# Swapping side chains in an antibody against an anticodon-binding domain

The target is an aminoacyl-tRNA synthetase class I anticodon-binding domain-containing protein from Pseudomonadota.

Target sequence (residues cited without a prefix): MVLSCDSLFADKINYDEASAGKFLKNEIISPLEDVVDSLRESDWNQESISEALKSVCEKHEIGFGKIGQPIRIAVTGGTQSPSIDQTLILLDQETVVDRIDAAIEYIKENSNEET

Starting antibody Fv (heavy chain H: and light chain L:, each numbered sequentially): VH: QVQLVQSGAEVKKPGSSVKVSCKASGGTFKSEYDSWVRQAPGQGLEWMGWIAPSVGTTNYAQKFQGRVIITADESSNTAYMELNSLKSEDTAVYYCAKGYYRLTSLGTISSLYWFHIWGQGTMVTVSS VL: DIVLTQTPLSLPVSLGDQASISCRSSQSLLDSYGHNYLHWYLQKPGQSPKLLIYKASNRASGVPDRFSGSGSGTDFTLKISRVEAEDLGVYFCSQTFNIKAITFGAGTKLELK

The two are predicted to dock like this:
């Protein structure tokens, strides 16, 4: 499995519609906002990124896989990539944070909770 | 890495104005706002206002409306705070601070984050 | 404006004591996604304020685990499990829930008895 070169250099990520429909759900908004917060404060290395994500999972009492697919879709557009920490380290910190923020706004815009 | 360096101390007379600068160096994120907070001797922190240059939005605390002007020069990564009609009560250390913000899809600010970086402070003394 | 009330305003301690500082908000700081926009800063003598806790309960980078934040809505607490000399200074809570009017608590001075 190989990370797409397009996702490494793209200004904007196009989501796989089936994957986005399955994983980019309202329930993940709060964990993803915590991911953004934690990654902004993290040193940018694989160990620190992994610890930040683990801490969010512990806070929300969810498995690592619960945030893994949403983050993968946010930063690459799909669900095929190396482990999350390996995938994120290939991008700079600002790019990762910006792409996760964009996914959060995508979920909010497509949410039936907006009333 | 990112540092906020403020202009030097100033001594001013009542009725005059002061303009304090705050220059950011090092890497910065695009979605940052510049805030100004002051602290009179022996007192607490008092928010004055913020500017989000990339959005073109400013907000001022009600107490300073009409006396404070906050601006930014994006080309030099420098924010400014100007306080007019100075009084002795304006004697304080003036801090700049940076926080992040998040936008809605419509380009409006939806949330403001904490101040992750503070300048060293600028003492402004107002005395006759 | 959202008023933040800190208690106590002065907290005399001995080194090694536990310390607890309260911040009460006149309005809820909890958003619809479960986040509290309440932050804690420590200002050590002669220094600029520095971030300690963000969004009620998250320690900033480099902050020792003896510091913890808790609470939600209108009632928030900062705890120090064993006070060390470097913890002395003034603690401020701050809210960014109202983006048009950021406010601070009056501060709590942690000082030696």
């Amino acid at each position: 499995m190989v990370l797409s070169c397009d996702s490494l250099f793209a200004d904007k990520i196009n989501y796989d519609e089936a994957s986005a429909g399955k994983f980019l759900k309202n329930e993940i908004i709060s964990p993803l906002e915590d991911v953004v917060d934690s990654l902004r404060e993290s040193d940018w290395n694989q160990e620190s990124i992994s610890e930040a994500l683990k801490s969010v999972c512990e806070k929300h009492e969810i498995g690592f896989g619960k945030i893994g697919q949403p983050i993968r879709i946010a930063v690459t557009g799909g669900t095929q990539s190396p482990s999350i920490d390996q995938t994120l380290i290939l991008l700079d910190q600002e790019t990762v944070v910006d792409r996760i923020d964009a996914a959060i706004e995508y979920i909010k815009e497509n949410s039936n909770e907006e009333t | 890495q990112v540092q906020l360096v403020q202009s030097g101390a100033e001594v001013k007379k009542p009725g005059s104005s002061v303009k304090v600068s705050c220059k950011a160096s090092g890497g910065t994120f695009k979605s940052e706002y510049d805030s100004w907070v002051r602290q009179a001797p022996g007192q607490g922190l008092e928010w004055m206002g913020w500017i989000a240059p990339s959005v073109g939005t400013t907000n001022y605390a009600q107490k300073f409306q009409g006396r404070v002007i906050i601006t930014a020069d994006e080309s030099s990564n420098t924010a400014y705070m100007e306080l007019n009609s100075l009084k002795s009560e304006d004697t304080a250390v003036y801090y700049c601070a940076k926080g992040y913000y998040r936008l809605t899809s419509l380009g409006t600010i939806s949330s403001l984050y904490w101040f992750h970086i503070w300048g060293q402070g600028t003492m402004v003394t107002v005395s006759s | 404006d959202i008023v933040l009330t800190q208690t106590p305003l002065s907290l005399p301690v001995s080194l090694g004591d536990q310390a607890s500082i309260s911040c009460r908000s006149s309005q809820s700081l909890l958003d619809s996604y479960g986040h509290n926009y309440l932050h804690w800063y420590l200002q050590k003598p002669g220094q600029s304020p520095k971030l300690l806790i963000y969004k009620a309960s998250n320690r900033a980078s480099g902050v020792p685990d003896r510091f913890s934040g808790s609470g939600s809505g209108t009632d928030f607490t900062l705890k120090i499990s064993r006070v060390e000399a470097e913890d002395l200074g003034v603690y401020f809570c701050s809210q960014t829930f109202n983006i048009k009017a950021i406010t601070f608590g009056a501060g709590t001075k942690l000082e030696l008895k």

Every structure and outcome here is a computed prediction, untested by experiment.

## Step 1: H:p.Thr108Ile and L:p.Asn58Trp

Q: Will H:p.Thr108Ile with L:p.Asn58Trp let the antibody engage the target more strongly?

A: Yes, more strongly, by prediction. L:Asn58 in CDR-L2 only grazes Lys59, whereas tryptophan lies against Asp34, Ser55, Val56 and Lys59. Position H:108 makes no lasting contact either way, so the broad ring is the likelier cause, though neither swap is tested alone. Both enter the baseline, the best design so far.

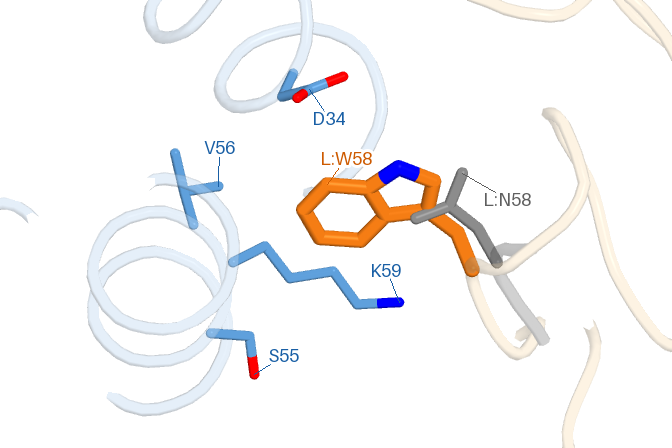
L:p.Asn58Trp beside Asp34, Ser55, Val56 and Lys59, with the old side chain gray, the new one orange and target residues blue. These views use one predicted model apiece and draw its polar contacts as dashes; some don't hold up in repeat predictions, and the text doesn't count them.

## Step 2: L:p.Tyr33Arg

Q: Does L:p.Tyr33Arg leave binding unchanged?

A: No, predicted binding goes down. The CDR-L1 tyrosine rests against Ile29 and Lys108. Arginine keeps Ile29 and adds a salt bridge to Glu33, but replaces the Lys108 packing with a meeting of positive charges, which probably outweighs the bridge. Tyrosine stays.

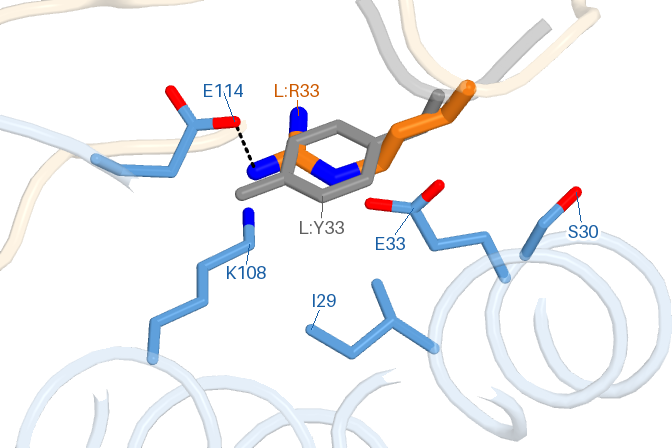
L:p.Tyr33Arg with Ile29, Ser30, Glu33 and Lys108.

## Step 3: H:p.Tyr100Leu and H:p.Tyr113Trp

Q: Would H:p.Tyr100Leu with H:p.Tyr113Trp be preferred over the baseline?

A: No, the baseline is predicted to bind better, and it stays. Both CDR-H3 positions still lean on Arg40. H:Trp113 also reaches Val36 but lacks the tyrosine's hydrogen bond to Asp37. That loss, or the smaller surface of H:Leu100, may be responsible.

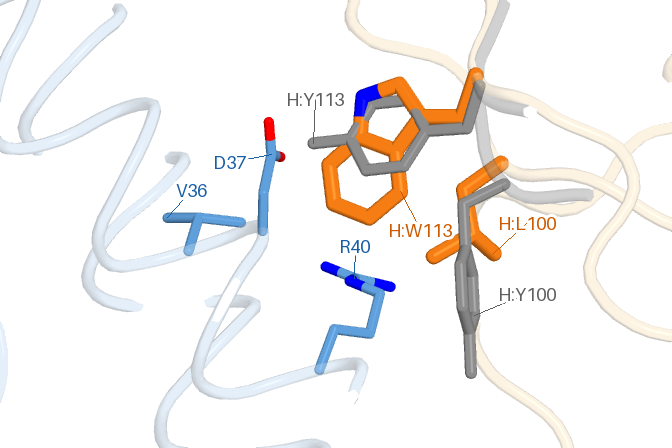
H:p.Tyr113Trp and H:p.Tyr100Leu with Val36, Asp37 and Arg40.

## Step 4: H:p.Ser31Lys

Q: Is H:p.Ser31Lys a gain, a loss or neutral for binding?

A: A predicted gain. The short CDR-H1 serine hardly reaches Arg40, while the long, positive lysine forms a salt bridge with Asp98. Pairing with this acid plausibly explains the improvement, and the swap joins the baseline.

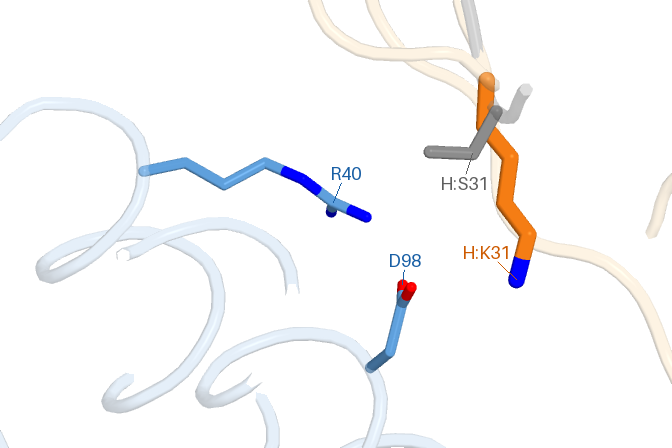
H:p.Ser31Lys with Arg40 and Asp98.

## Step 5: H:p.Lys30Arg and H:p.Ser105Tyr

Q: With H:p.Lys30Arg and H:p.Ser105Tyr, is binding tightened or loosened?

A: Seemingly neither, as modelled. H:Arg30 adds salt bridges to Glu94 and Asp98. H:Tyr105 trades serine's hydrogen bond with Glu109 for packing there, plus hydrogen bonds to Glu105 and Asn112. The added contacts bring no evident benefit, so neither swap is kept.

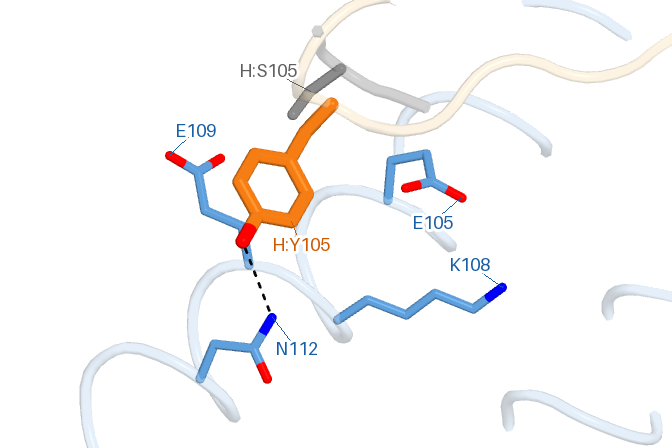
H:p.Ser105Tyr with Glu105, Lys108, Glu109 and Asn112.

## Step 6: H:p.Leu103Gly and L:p.Lys100Glu

Q: Will H:p.Leu103Gly with L:p.Lys100Glu make the antibody engage more strongly?

A: No, less strongly, by prediction. Position H:103 skims Glu105 before and after, and L:100 has no stable partner. Elsewhere, H:Lys30 leaves Glu94 for Asp98, and H:Tyr113 stops packing against Arg40. Glycine may loosen CDR-H3, or the added negative charge may suit this acidic site poorly. Both are dropped.

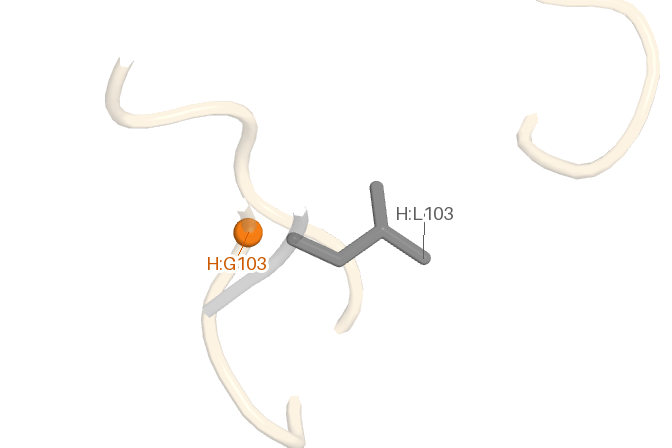
H:p.Leu103Gly, with no target residue near enough to draw.

## Step 7: H:p.Phe29Lys and L:p.Trp58Leu

Q: Do H:p.Phe29Lys and L:p.Trp58Leu leave binding unchanged?

A: No, predicted binding falls sharply. H:Phe29 sits against Gln93 and Glu94, while lysine only brushes Glu94. L:Leu58 holds Asp34 and Lys59 but gives up Ser55 and Val56. Lost aromatic packing is a likely cause, though the swaps' shares cannot be separated. Both rings stay.

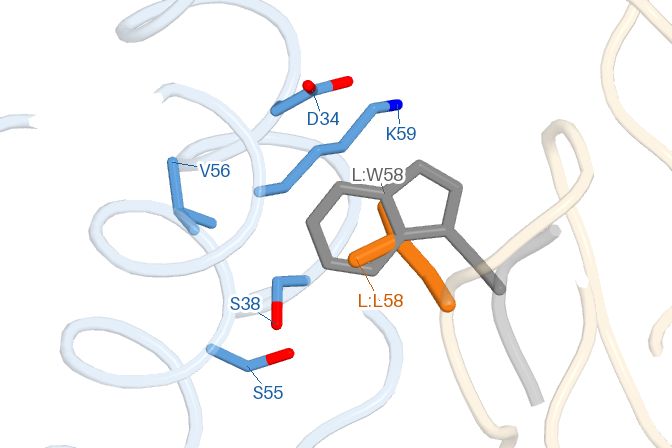
L:p.Trp58Leu with Asp34, Ser55, Val56 and Lys59.

## Step 8: H:p.Leu103Gln and L:p.Ser61Arg

Q: Would H:p.Leu103Gln with L:p.Ser61Arg be preferred over the baseline?

A: No; neither design is predicted to bind better. Glutamine, like leucine, scarcely meets Glu105. In CDR-L2, L:Arg61 replaces a faint contact with Glu41 by a salt bridge to Asp43, perhaps too exposed to water to matter. The baseline stands.

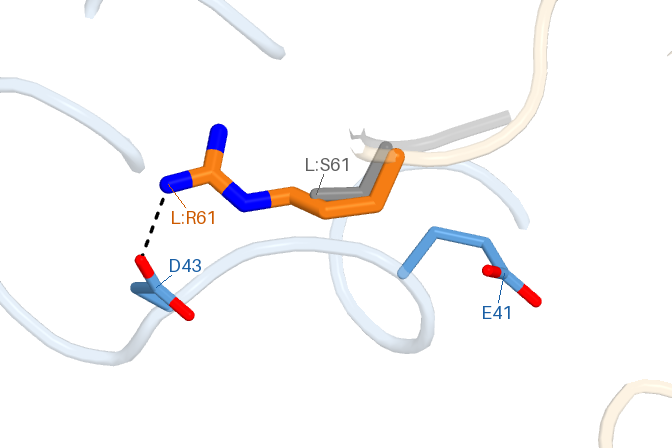
L:p.Ser61Arg with Glu41 and Asp43.

## Step 9: H:p.Arg102Val and L:p.Tyr33Val

Q: Is H:p.Arg102Val with L:p.Tyr33Val a gain, a loss or neutral?

A: A large predicted loss. In this baseline H:Arg102 pairs with Glu33 and Asp101, while L:Tyr33 spans Ile29 and Lys108. The variant cannot be placed reliably on the target, so its contacts are unknown. Small, uncharged valines presumably cannot fill those roles, and both are discarded.

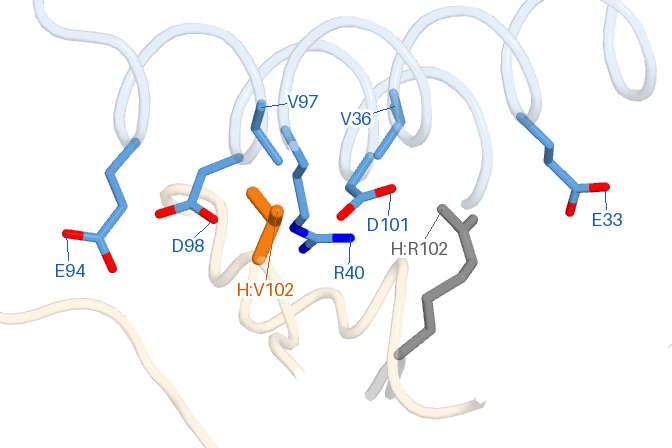
H:p.Arg102Val laid onto the earlier design's pose, with Glu33, Val36, Arg40 and Asp101.

## Step 10: H:p.Lys30Arg and L:p.Tyr33Asp

Q: With H:p.Lys30Arg and L:p.Tyr33Asp, is binding tightened or loosened?

A: Greatly loosened, by the look of the prediction. L:Asp33 loses the packing against Ile29 and Lys108 and the backbone hydrogen bond to Ser30, and puts a negative charge near Glu33. H:Arg30 shifts from Glu94 to Asp98. Aspartate seems the likelier culprit, since step 5 tolerates this arginine. Neither is kept.

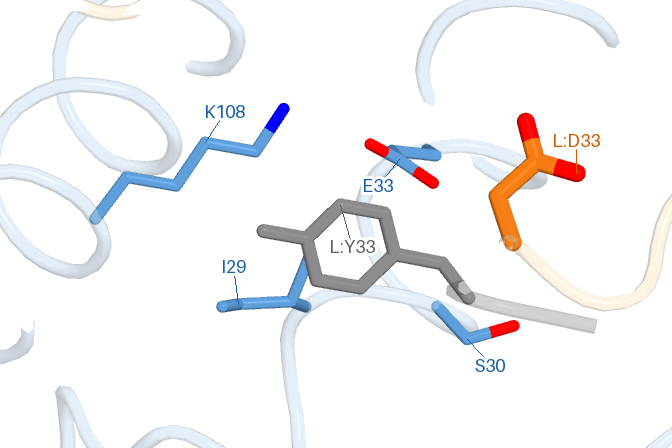
L:p.Tyr33Asp with Ile29, Ser30, Glu33 and Lys108.

## Step 11: H:p.Lys30Arg and H:p.Tyr113Gly

Q: Will H:p.Lys30Arg with H:p.Tyr113Gly let the antibody engage more strongly?

A: Yes, more strongly, as computed. H:Arg30 meets Glu94 just as lysine does, and H:Gly113 gives up the tyrosine's contacts with Asp37 and Arg40, so these contacts do not explain the gain. H:Arg102 acquires a hydrogen bond to the Glu33 backbone, hinting that CDR-H3 may settle differently. Both swaps join the baseline.

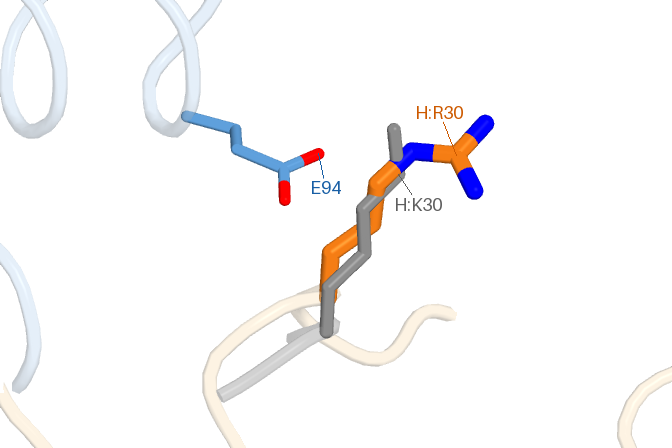
H:p.Lys30Arg with Glu94.

## Step 12: L:p.His35Asn and L:p.Trp58Phe

Q: Do L:p.His35Asn and L:p.Trp58Phe leave binding unchanged?

A: No, modelled binding goes down. In CDR-L1, L:Asn35 keeps histidine's hydrogen bond to Glu33, but not its bond to Asp34 or its packing against Ser30 and Glu33. L:Phe58, though aromatic, misses Ser55 and Val56. Either replacement may be too small, and the baseline stands.

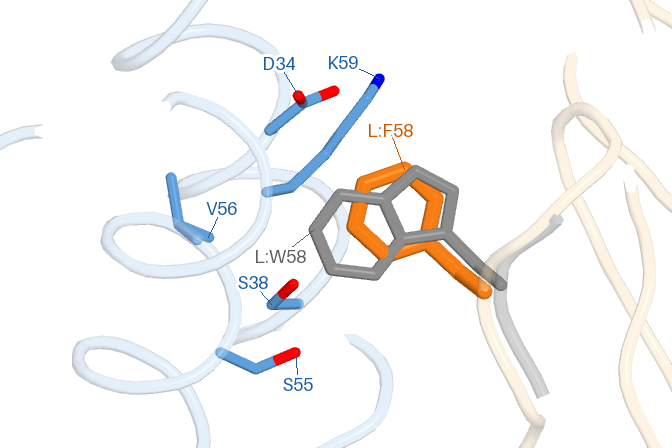
L:p.Trp58Phe with Asp34, Ser55, Val56 and Lys59.

## Step 13: H:p.Ser105Thr and H:p.Leu106Gly

Q: Would H:p.Ser105Thr with H:p.Leu106Gly be preferred over the baseline?

A: No; neither design is expected to bind better. Threonine preserves serine's hydrogen bond to Glu109 and adds packing there, while H:106 has no persistent contact in either form. This stretch of CDR-H3 appears tolerant. Neither swap is adopted.

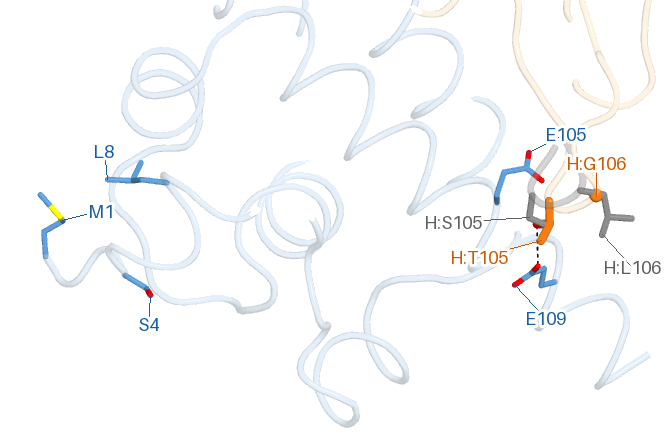
H:p.Ser105Thr and H:p.Leu106Gly with Leu8, Glu105 and Glu109.

## Step 14: H:p.Ser105Tyr and H:p.Gly107Arg

Q: Is H:p.Ser105Tyr with H:p.Gly107Arg a gain, a loss or neutral?

A: Neutral, by prediction. H:Tyr105 again exchanges the Glu109 hydrogen bond for packing and a backbone hydrogen bond to Glu105, apparently an even trade. H:Arg107, like glycine, finds no lasting partner. The baseline is unchanged.

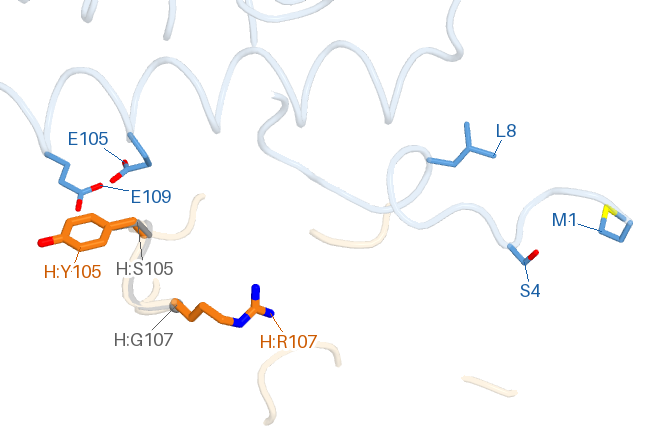
H:p.Ser105Tyr and H:p.Gly107Arg with Leu8, Glu105 and Glu109.

## Step 15: H:p.Phe29Ile

Q: With H:p.Phe29Ile, is binding tightened or loosened?

A: Seemingly neither, as computed. Isoleucine loses the ring's packing against Gln93 and Glu94, but H:Lys31 gains a salt bridge to Asp101, which may compensate. Phenylalanine stays, although a ring looks dispensable here. The fall in step 7 may therefore owe more to H:Lys29's charge or to L:Leu58.

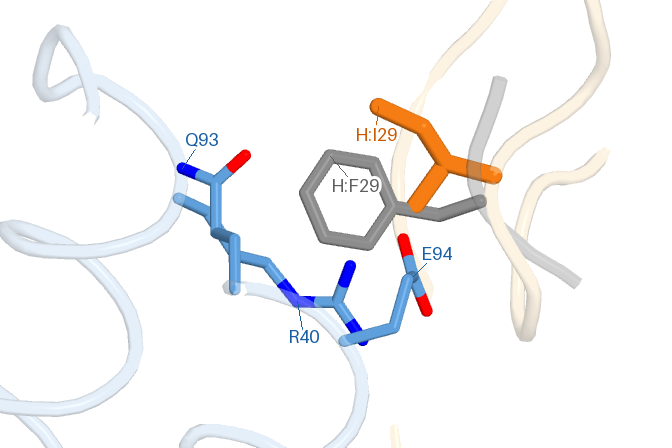
H:p.Phe29Ile with Arg40, Gln93 and Glu94.

## Step 16: H:p.Gly107Glu

Q: Will H:p.Gly107Glu let the antibody engage more strongly?

A: No, about as strongly, by prediction. Neither residue holds a contact with the target, which probably explains why this position accepts a negative charge here and a positive one in step 14. Glycine stays.

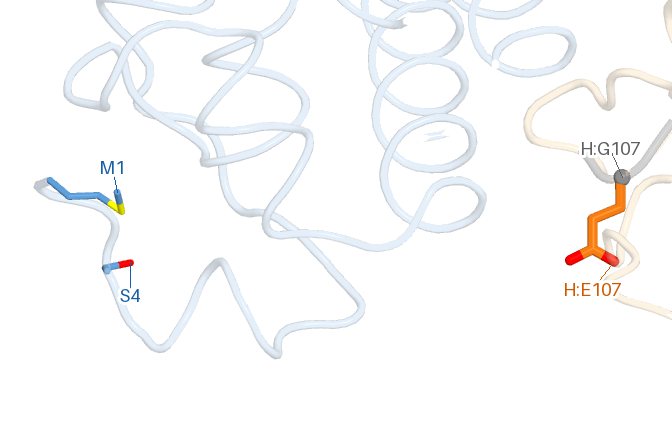
H:p.Gly107Glu with Met1 and Ser4.

## Step 17: H:p.Arg102His and L:p.Ser61Thr

Q: Do H:p.Arg102His and L:p.Ser61Thr leave binding unchanged?

A: No, predicted binding goes down. H:Arg102 now forms salt bridges with Asp37 and Asp101 and bonds to the Glu33 backbone. Histidine, shorter and mostly uncharged, only touches Val36 and hydrogen-bonds to Asp101. L:Thr61 gains a hydrogen bond to the Glu41 backbone, seemingly too little to offset the lost bridges. Both are dropped.

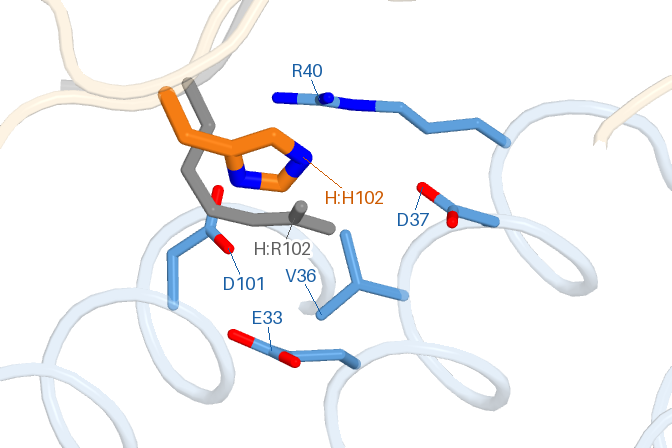
H:p.Arg102His with Glu33, Val36, Asp37 and Asp101.

## The resulting design

The best design carries H:p.Lys30Arg, H:p.Ser31Lys, H:p.Thr108Ile, H:p.Tyr113Gly and L:p.Asn58Trp, and is predicted to bind far better than the start.

Final sequence: VH: QVQLVQSGAEVKKPGSSVKVSCKASGGTFRKEYDSWVRQAPGQGLEWMGWIAPSVGTTNYAQKFQGRVIITADESSNTAYMELNSLKSEDTAVYYCAKGYYRLTSLGIISSLGWFHIWGQGTMVTVSS VL: DIVLTQTPLSLPVSLGDQASISCRSSQSLLDSYGHNYLHWYLQKPGQSPKLLIYKASWRASGVPDRFSGSGSGTDFTLKISRVEAEDLGVYFCSQTFNIKAITFGAGTKLELK

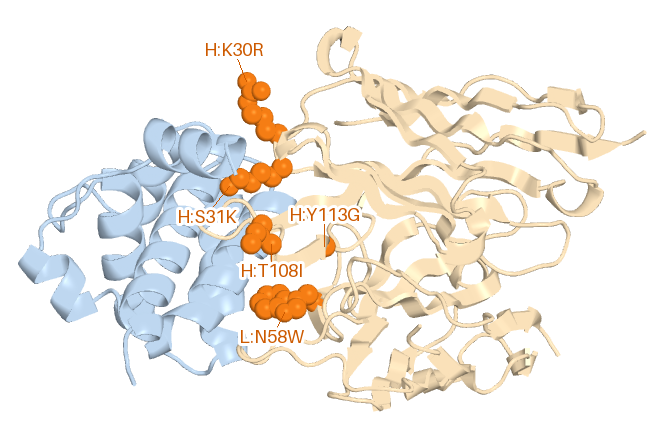
The final complex, with the target pale blue, the antibody pale orange and side chains that differ from the start as orange spheres.

## What this target wants

On this acidic, helical surface, the predictions favor long positive side chains that reach particular acids: lysine at H:31 for Asp98, and arginine at H:102 for Asp37 and Asp101. They also favor aromatic packing, with tryptophan at L:58 across Asp34, Ser55, Val56 and Lys59, and tyrosine at L:33 against Ile29 and Lys108. L:His35 against Glu33 and H:Tyr100 against Arg40 look worth keeping too. Of these positions, only H:31 and L:33 are tested by single swaps.

The predictions argue against a charge at L:33 and against smaller side chains at L:58 or H:102. They do not require tyrosine at H:113, and they show no reward for the swaps at H:105 to H:107 or for a salt bridge to Asp43.